Biochemist: What surface does the binder cover on this target, an HTH arsR-type domain-containing protein from Micrococcales? The binder is an 81-residue minibinder, and these are the sequences.

Target: MSHTADLEAAAHLFRALSSSSRLGLLRLLREGAATVTQLAERSGLSQPLVSQHLRTLREAGLVNFTRTGRETHYSLADPHVAQLLDTVLAHVVEDRRCPA

Starting binder: PSSEAFESYKRSIDKAFRQLEEERRAGELTIEEVEQFLRGVIGDIRETGAEAGVSESEVSEAIPSTIPGAEALKAALAASQ

This is the structural model for those sequences.
């Protein structure tokens, strides 16, 4: 369909990414699928707040989940999300000791 | 047994509300996200409380009344039952 709808969807995705907490969770998920408990432990955020952030990320299409018994495992939605994250962090976290 | 598990979860909820407030003050959360958070927390309490054998009144009491929107949400939960 239209270029406008694509741009609006992209803008929505970037709004979901505009949170240091949500970016941190995506970095952890880039290392592998994880439960809310594991993400909370690794991020320092409480489980209820992690759950909220994961809901925001899922609604933006950035994460998916799979249920195995009583546990829910979250993961990045697709490889494009991982590539996006890598690109942004490489640009921003460019090492000050890196040769120019 | 249910009392101990619920007290542990309650401490996690208290931490979550402090962190929510920090993120709200930093401008990282919209009003809609705060409301979504409250609904999610209630759902988590209902799930955890049911597993631990905690009544719905104990779940409702765990929600701090000082959080924006909490009283309206507690009232909606009470009306649904």
């Amino acid at each position: 369909m239209s270029h406008t709808a694509d741009l609006e969807a992209a803008a929505h995705l970037f709004r979901a990414l505009s949170s240091s907490s949500r970016l941190g969770l995506l970095r952890l998920l880039r290392e592998g699928a994880a439960t809310v408990t594991q993400l909370a432990e690794r991020s320092g955020l409480s489980q209820p707040l992690v759950s909220q952030h994961l809901r925001t990320l899922r609604e933006a299409g950035l994460v998916n989940f799979t249920r195995t018994g009583r546990e829910t495992h979250y993961s990045l939605a697709d490889p494009h999300v991982a590539q996006l994250l890598d690109t942004v962090l490489a640009h921003v976290v460019e090492d000050r000791r890196c040769p120019a | 047994p249910s009392s101990e598990a619920f007290e542990s979860y309650k401490r996690s909820i208290d931490k979550a509300f402090r962190q929510l407030e920090e993120e709200r003050r930093a401008g990282e959360l919209t009003i809609e996200e705060v409301e979504q958070f409250l609904r999610g927390v209630i759902g988590d309490i209902r799930e955890t409380g049911a597993e631990a054998g905690v009544s719905e009144s104990e779940v409702s009491e765990a929600i701090p009344s000082t959080i924006p929107g909490a009283e309206a949400l507690k009232a909606a939960l009470a009306a649904s039952q």

Structural biologist: It covers parts of two target helices and the loops leading into them. One stretch runs from Ser18 to Arg22, rich in serine. The other runs from Gly44 to Glu59, with nonpolar Pro48 and Leu49 near polar Gln52 and His53. The binder faces them with its first two helices and the connecting loop. Every structure and binding change here is computed, not measured.

Biochemist: The starting binder is our baseline, then. What do Glu28Leu and Phe37Arg do in the first round?

Structural biologist: They are predicted to impair binding. In the baseline, the binder's loop residue Glu28 hydrogen-bonds to target Ser20, while Phe37, on helix 2, rests against target Pro48, Leu49 and Gln52. The variant has no reliable pose. Removing a hydrogen-bonding group and putting charge against a nonpolar patch could each be costly.

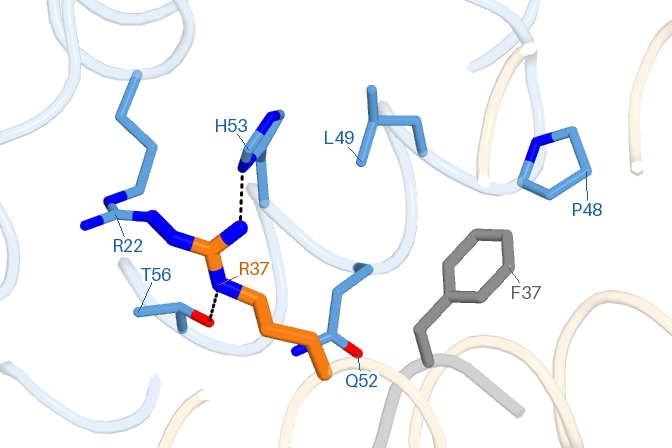
Phe37Arg near target Pro48, Leu49 and Gln52, with the old side chain in gray, the new one in orange and target residues in blue. These views use one predicted model apiece and draw its polar contacts as dashes; the text follows the consensus of the predictions, so the two can differ.

Biochemist: What about Leu20Arg with Leu29Ile?

Structural biologist: This pair is also predicted to impair binding. Leu20, on binder helix 1, grazes target Leu49, and Leu29, in the loop, lies at the edge of target Arg22 and His53. The variant cannot be placed with confidence. Arginine may be a poor neighbor for Leu49, but such faint contacts explain little.

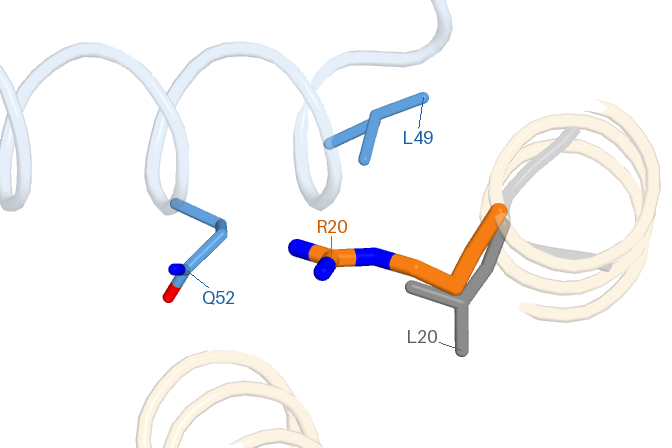
Leu20Arg beside target Leu49 and Gln52, with the variant superimposed on the earlier pose.

Biochemist: And Glu28Lys with Gln36Met?

Structural biologist: The prediction is impaired binding, with an uncertain pose. Lysine reverses the binder's charge beside target Ser20. Methionine removes the helix 2 amide that hydrogen-bonds to target Gln52 and Glu59, in a side chain that also leans on Arg55. Their effects cannot be separated.

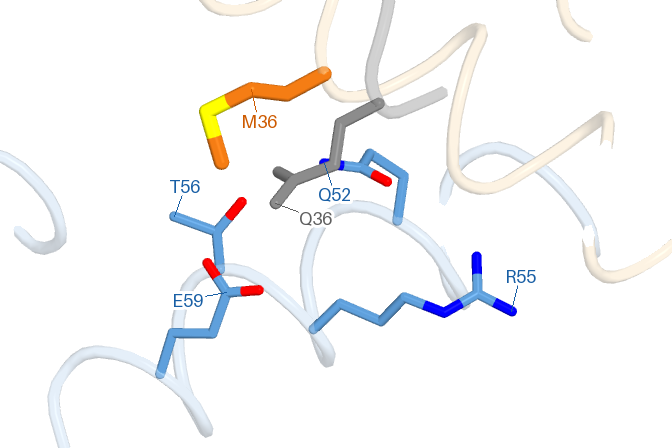
Gln36Met with target Gln52, Arg55, Thr56 and Glu59.

Biochemist: How do Tyr9Asn and Glu33Pro fare?

Structural biologist: Together they are predicted to impair binding. Binder Tyr9, on helix 1, only brushes target Pro48. Glu33 forms a salt bridge with target Arg22, and its backbone hydrogen-bonds to target Gln52. No dependable pose emerges afterward. Proline might distort helix 2, though the lost aromatic ring could matter too.

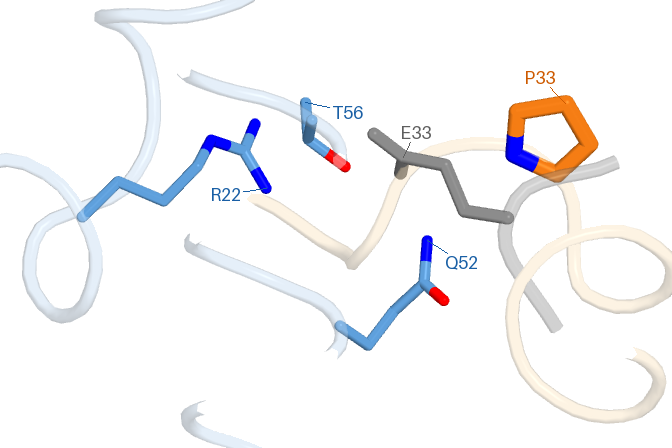
Glu33Pro with target Arg22, Gln52 and Thr56.

Biochemist: What happens with Pro64Glu alone?

Structural biologist: It is predicted to improve binding greatly, and this becomes the baseline. Neither residue at this position in binder helix 3 makes a lasting target contact, so direct contacts don't explain the gain. Elsewhere, binder Ser12 now meets target Pro48 and Leu20 settles against target Leu49, while Gln36 leaves target Arg55 and Phe37 leaves Leu49. Replacing proline may steady the helix and adjust how the binder sits.

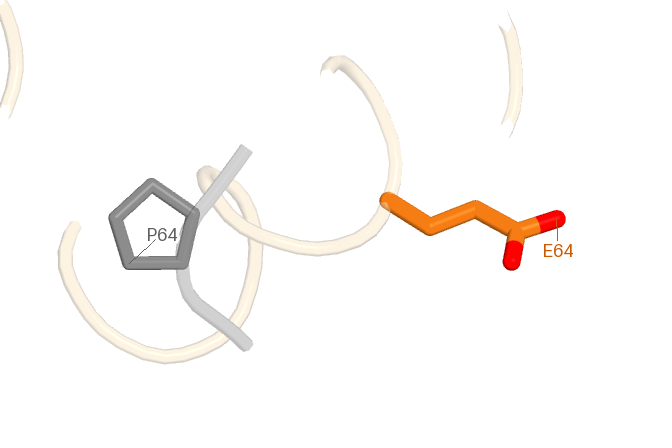
Pro64Glu, with the earlier binder superimposed on the variant's pose and no target residue near enough to draw.

Biochemist: On that background, what does Glu23Ile do?

Structural biologist: Binding is predicted to be impaired. Glu23, on binder helix 1, hydrogen-bonds to target Ser21 and His53, linking the two stretches of the site. Isoleucine lies against target Leu49 instead. That nonpolar contact apparently cannot replace a carboxylate that reaches both polar partners.

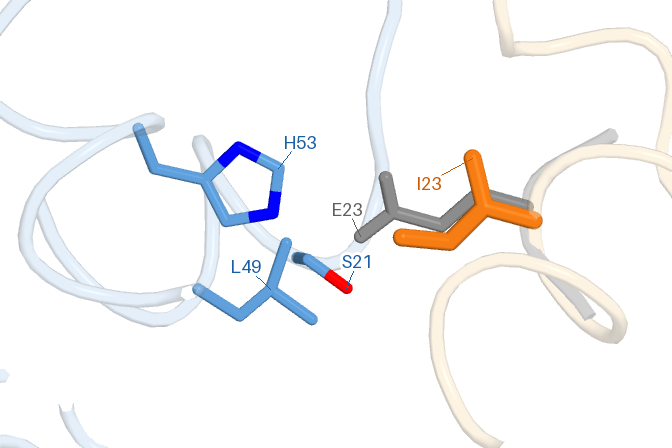
Glu23Ile with target Ser21, Leu49 and His53.

Biochemist: What about Gln19Phe with Glu33Asp?

Structural biologist: A large impairment of binding is predicted. Gln19, on binder helix 1, hydrogen-bonds to the backbone of target Gly44 and Ser46 and to the Ser46 side chain, and rests on Leu45. Phenylalanine cannot supply those bonds, and aspartate shortens the binder's reach toward target Arg22. Either may contribute, and the variant's placement is unresolved.

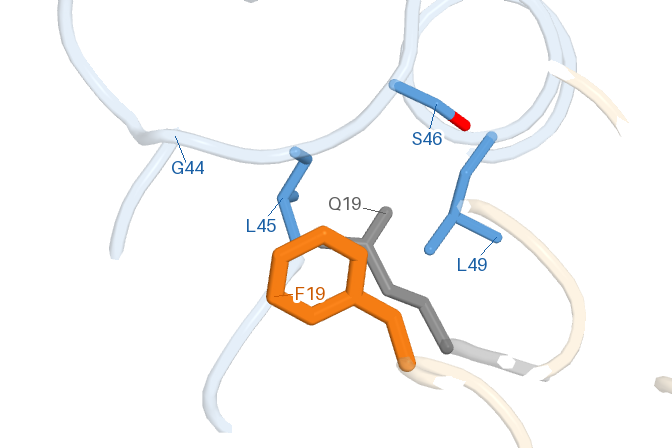
Gln19Phe with target Gly44, Leu45, Ser46 and Leu49.

Biochemist: And Lys15His?

Structural biologist: Predicted binding is essentially unchanged, so the baseline keeps lysine. Lys15, on binder helix 1, hydrogen-bonds to the backbone of target Gly44 and lies against Ser46. Histidine keeps only the Ser46 contact, which suggests that this hydrogen bond adds little.

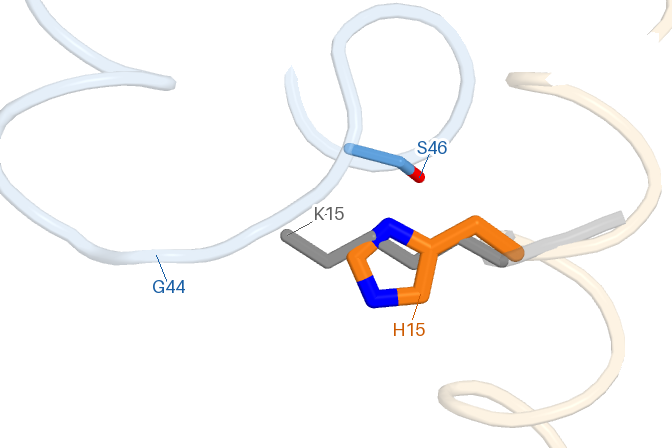
Lys15His beside target Gly44 and Ser46.

Biochemist: What comes of Glu23Asp with Glu33Lys?

Structural biologist: They are predicted to impair binding severely. Neither new residue holds a steady contact, so the bonds to target Ser21 and His53 and the salt bridge to Arg22 disappear. Binder Glu28 also lets go of target Ser19 and Ser20, although Phe37 regains target Leu49. Aspartate may be too short, and lysine may repel Arg22.

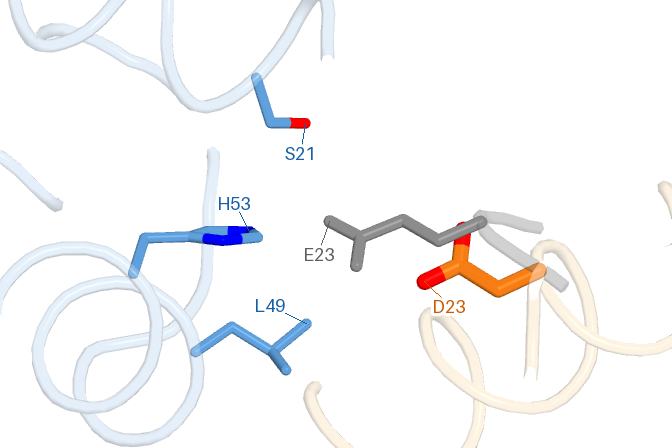
Glu23Asp with target Ser21, Leu49 and His53.

Biochemist: How does Ala16Arg do?

Structural biologist: It is predicted to impair binding sharply. Ala16, on binder helix 1, makes only light contact with target Ser46, Pro48 and Leu49, and the arginine variant has no convincing pose. I infer that there is little room here for a long side chain.

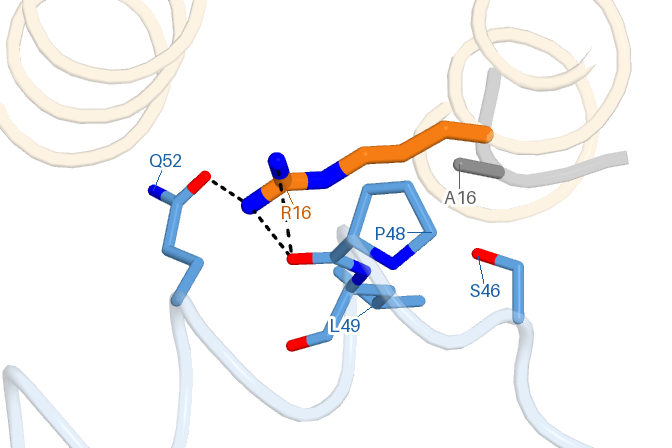
Ala16Arg with target Ser46, Pro48, Leu49 and Gln52.

Biochemist: What about two methionines, Ile13Met and Leu20Met?

Structural biologist: The model predicts that they impair binding. On binder helix 1, Met13 sits more fully against target Pro48 than isoleucine does, but Met20 has a looser hold on target Leu49 than leucine. Binder Tyr9 and Ser12 lose Pro48, and Lys15 loses its bond to target Gly44. Binder Thr30 and Glu33 gain contacts with target Arg15, and Glu33 also bonds to target Thr56. The binder seems to shift, trading away helix 1 contacts for less useful ones.

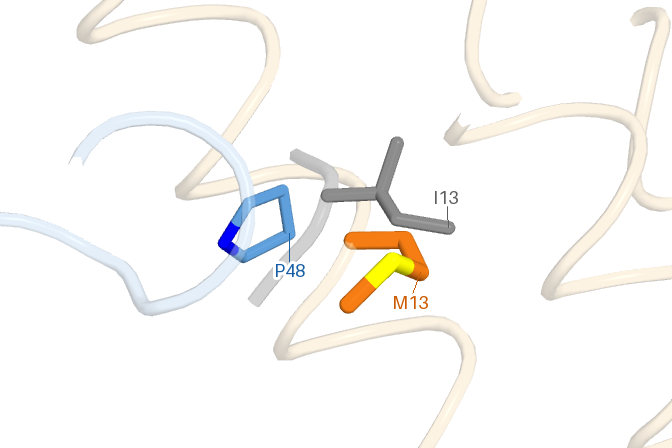
Ile13Met beside target Pro48.

Biochemist: And Glu23Arg by itself?

Structural biologist: Here binding is predicted to be heavily impaired. Arginine loses the hydrogen bonds to target Ser21 and His53 and merely skims Leu49, Gln52 and His53. Again binder Glu28 releases target Ser19 and Ser20 while Phe37 picks up Leu49. Considering isoleucine and aspartate too, this position seems to need both glutamate's chemistry and its length.

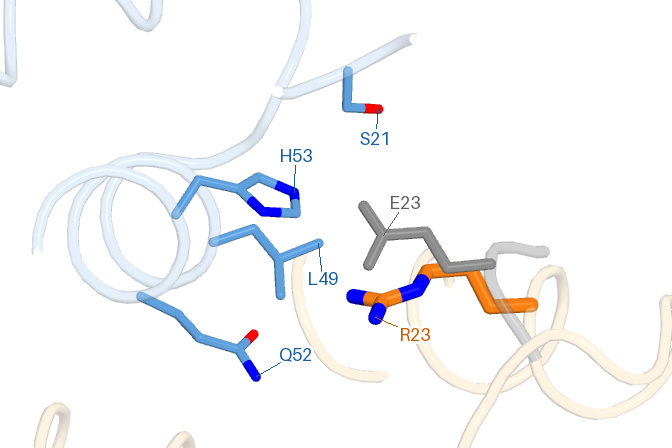
Glu23Arg with target Ser21, Leu49, Gln52 and His53.

Biochemist: What does the round with Gln19His and Phe37Ser give?

Structural biologist: It gives a strong predicted impairment of binding, and no trustworthy pose. Histidine can form hydrogen bonds, but perhaps not with the geometry that binder Gln19 offers target Gly44 and Ser46. Serine also removes the ring covering target Pro48 and Gln52, so neither substitution can be singled out.

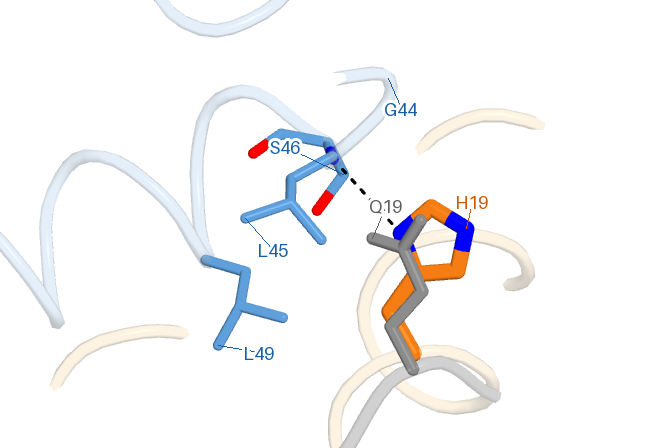
Gln19His with target Gly44, Leu45, Ser46 and Leu49.

Biochemist: How about Glu33Leu with Gln36Ala?

Structural biologist: These are predicted to improve binding, and both join Pro64Glu in the baseline. On binder helix 2, position 33 exchanges its salt bridge with target Arg22 for leucine packing against target Gln52. Gln36 by now only grazes target Gln52, Thr56 and Glu59, and alanine keeps a light touch on Gln52. An exposed salt bridge can be worth little, and both new residues favor helices. Those are plausible reasons, but the credit belongs to the pair.

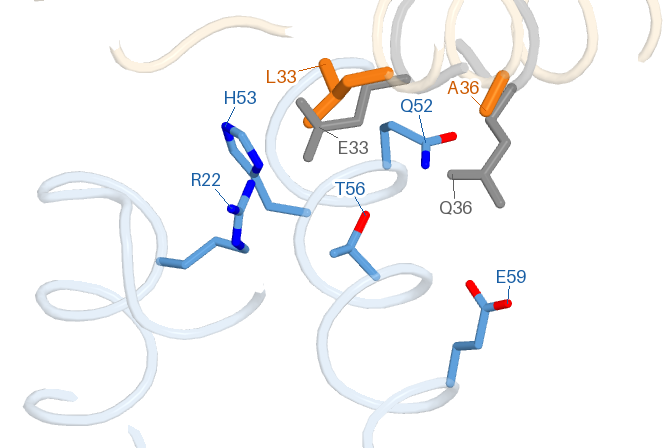
Glu33Leu and Gln36Ala with target Arg22, Gln52, His53, Thr56 and Glu59.

Biochemist: What does Ala16Leu do from there?

Structural biologist: That substitution is predicted to impair binding greatly. Leucine packs against target Pro48 and Leu49, which alanine hardly reaches, so the contact gain alone doesn't explain it. Since arginine also fares badly at binder position 16, size is the likely problem: extra bulk may keep helix 1 from seating well.

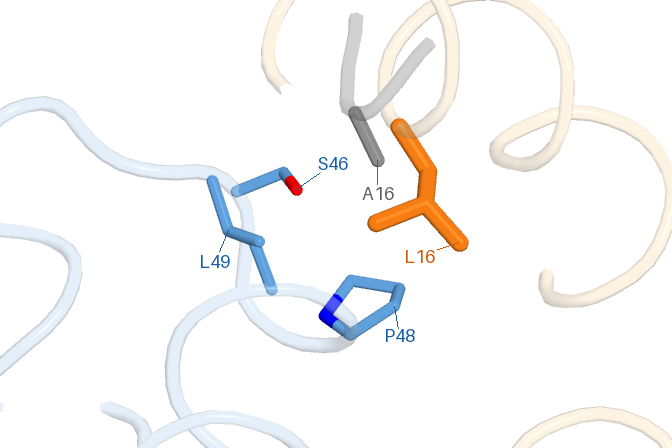
Ala16Leu with target Ser46, Pro48 and Leu49.

Biochemist: And Gln19Trp with Glu28Asn?

Structural biologist: Predicted binding is severely impaired, and the pose is uncertain. Tryptophan puts a bulky ring where binder Gln19 bonds to the target's Gly44 to Ser46 loop. Asparagine is shorter than Glu28 and uncharged, and may not preserve its hold on target Ser19 and Ser20. Both polar attachments change at once, so their shares are unknown.

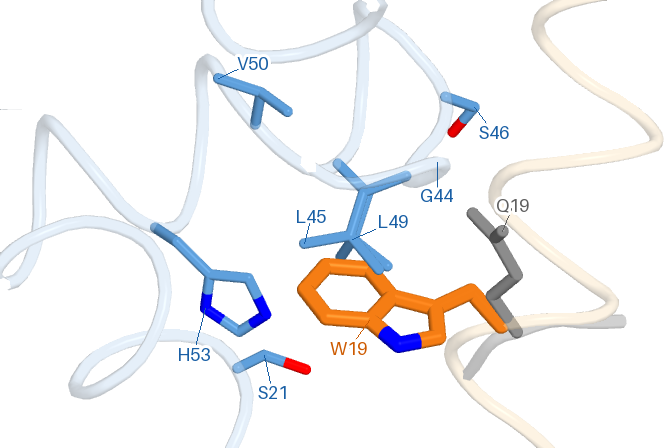
Gln19Trp near target Gly44, Leu45, Ser46 and Leu49, with the variant superimposed on the earlier pose.

Biochemist: What about Glu28Arg alone?

Structural biologist: It is predicted to impair binding by a wide margin. Binder Glu28 nestles against target Ser19 and Ser20, hydrogen-bonding to the backbone and side chain of Ser20. Arginine keeps no stable contact. Binder Glu23 also loses target Ser21 and His53, and Leu20 loses target Leu49, though Ala16 gains target Pro48. Ser20 lies at the start of a helix, where free backbone NH groups generally welcome a carboxylate. That would also fit the rounds with leucine, lysine and asparagine here.

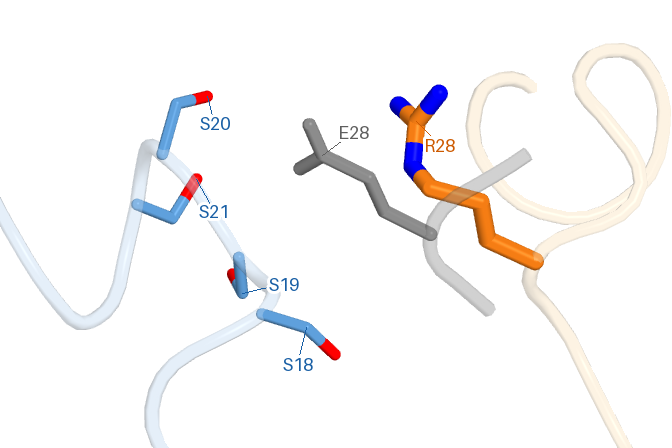
Glu28Arg with target Ser18, Ser19, Ser20 and Ser21.

Biochemist: Which design comes out best overall?

Structural biologist: The one carrying Glu33Leu, Gln36Ala and Pro64Glu. It is predicted to bind far better than the starting binder, and its interface is modelled with confidence.

Final binder: PSSEAFESYKRSIDKAFRQLEEERRAGELTIELVEAFLRGVIGDIRETGAEAGVSESEVSEAIESTIPGAEALKAALAASQ

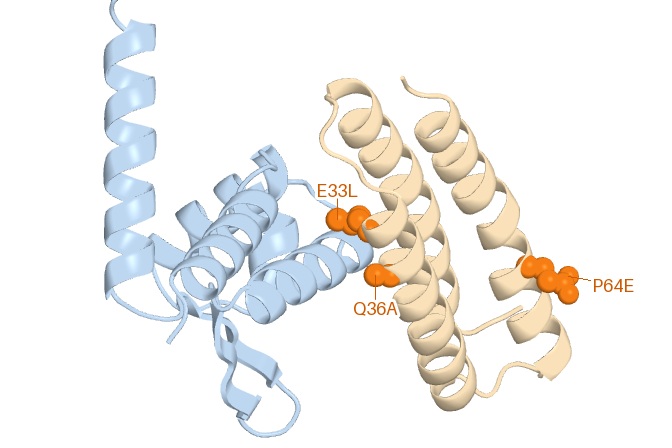
The whole final complex, with the target in pale blue, the binder in pale orange and the side chains that differ from the start as orange spheres.

Biochemist: So what does this target want from a binder?

Structural biologist: The predictions favor glutamates at binder positions 23 and 28, the first reaching target Ser21 and His53, the second holding target Ser19 and Ser20. They appear to support each other, since arginine at either dislodges the other. Glutamine is favored at binder position 19, against the target's Gly44 to Ser46 loop, although its replacements all come with a second substitution.

Between these polar attachments, target Pro48 is covered by binder Tyr9, Ser12 and Phe37, and target Leu49 by binder Leu20. Binder position 16 is best kept small, while position 15 accepts lysine or histidine. On helix 2, the predictions prefer Leu33 with Ala36 beside target Gln52, even without the salt bridge to Arg22. Away from the interface, they favor glutamate over proline at binder position 64. What they argue against is bulk at 16, rings at 19, and giving up the glutamate at 23 or 28, especially for a positive charge.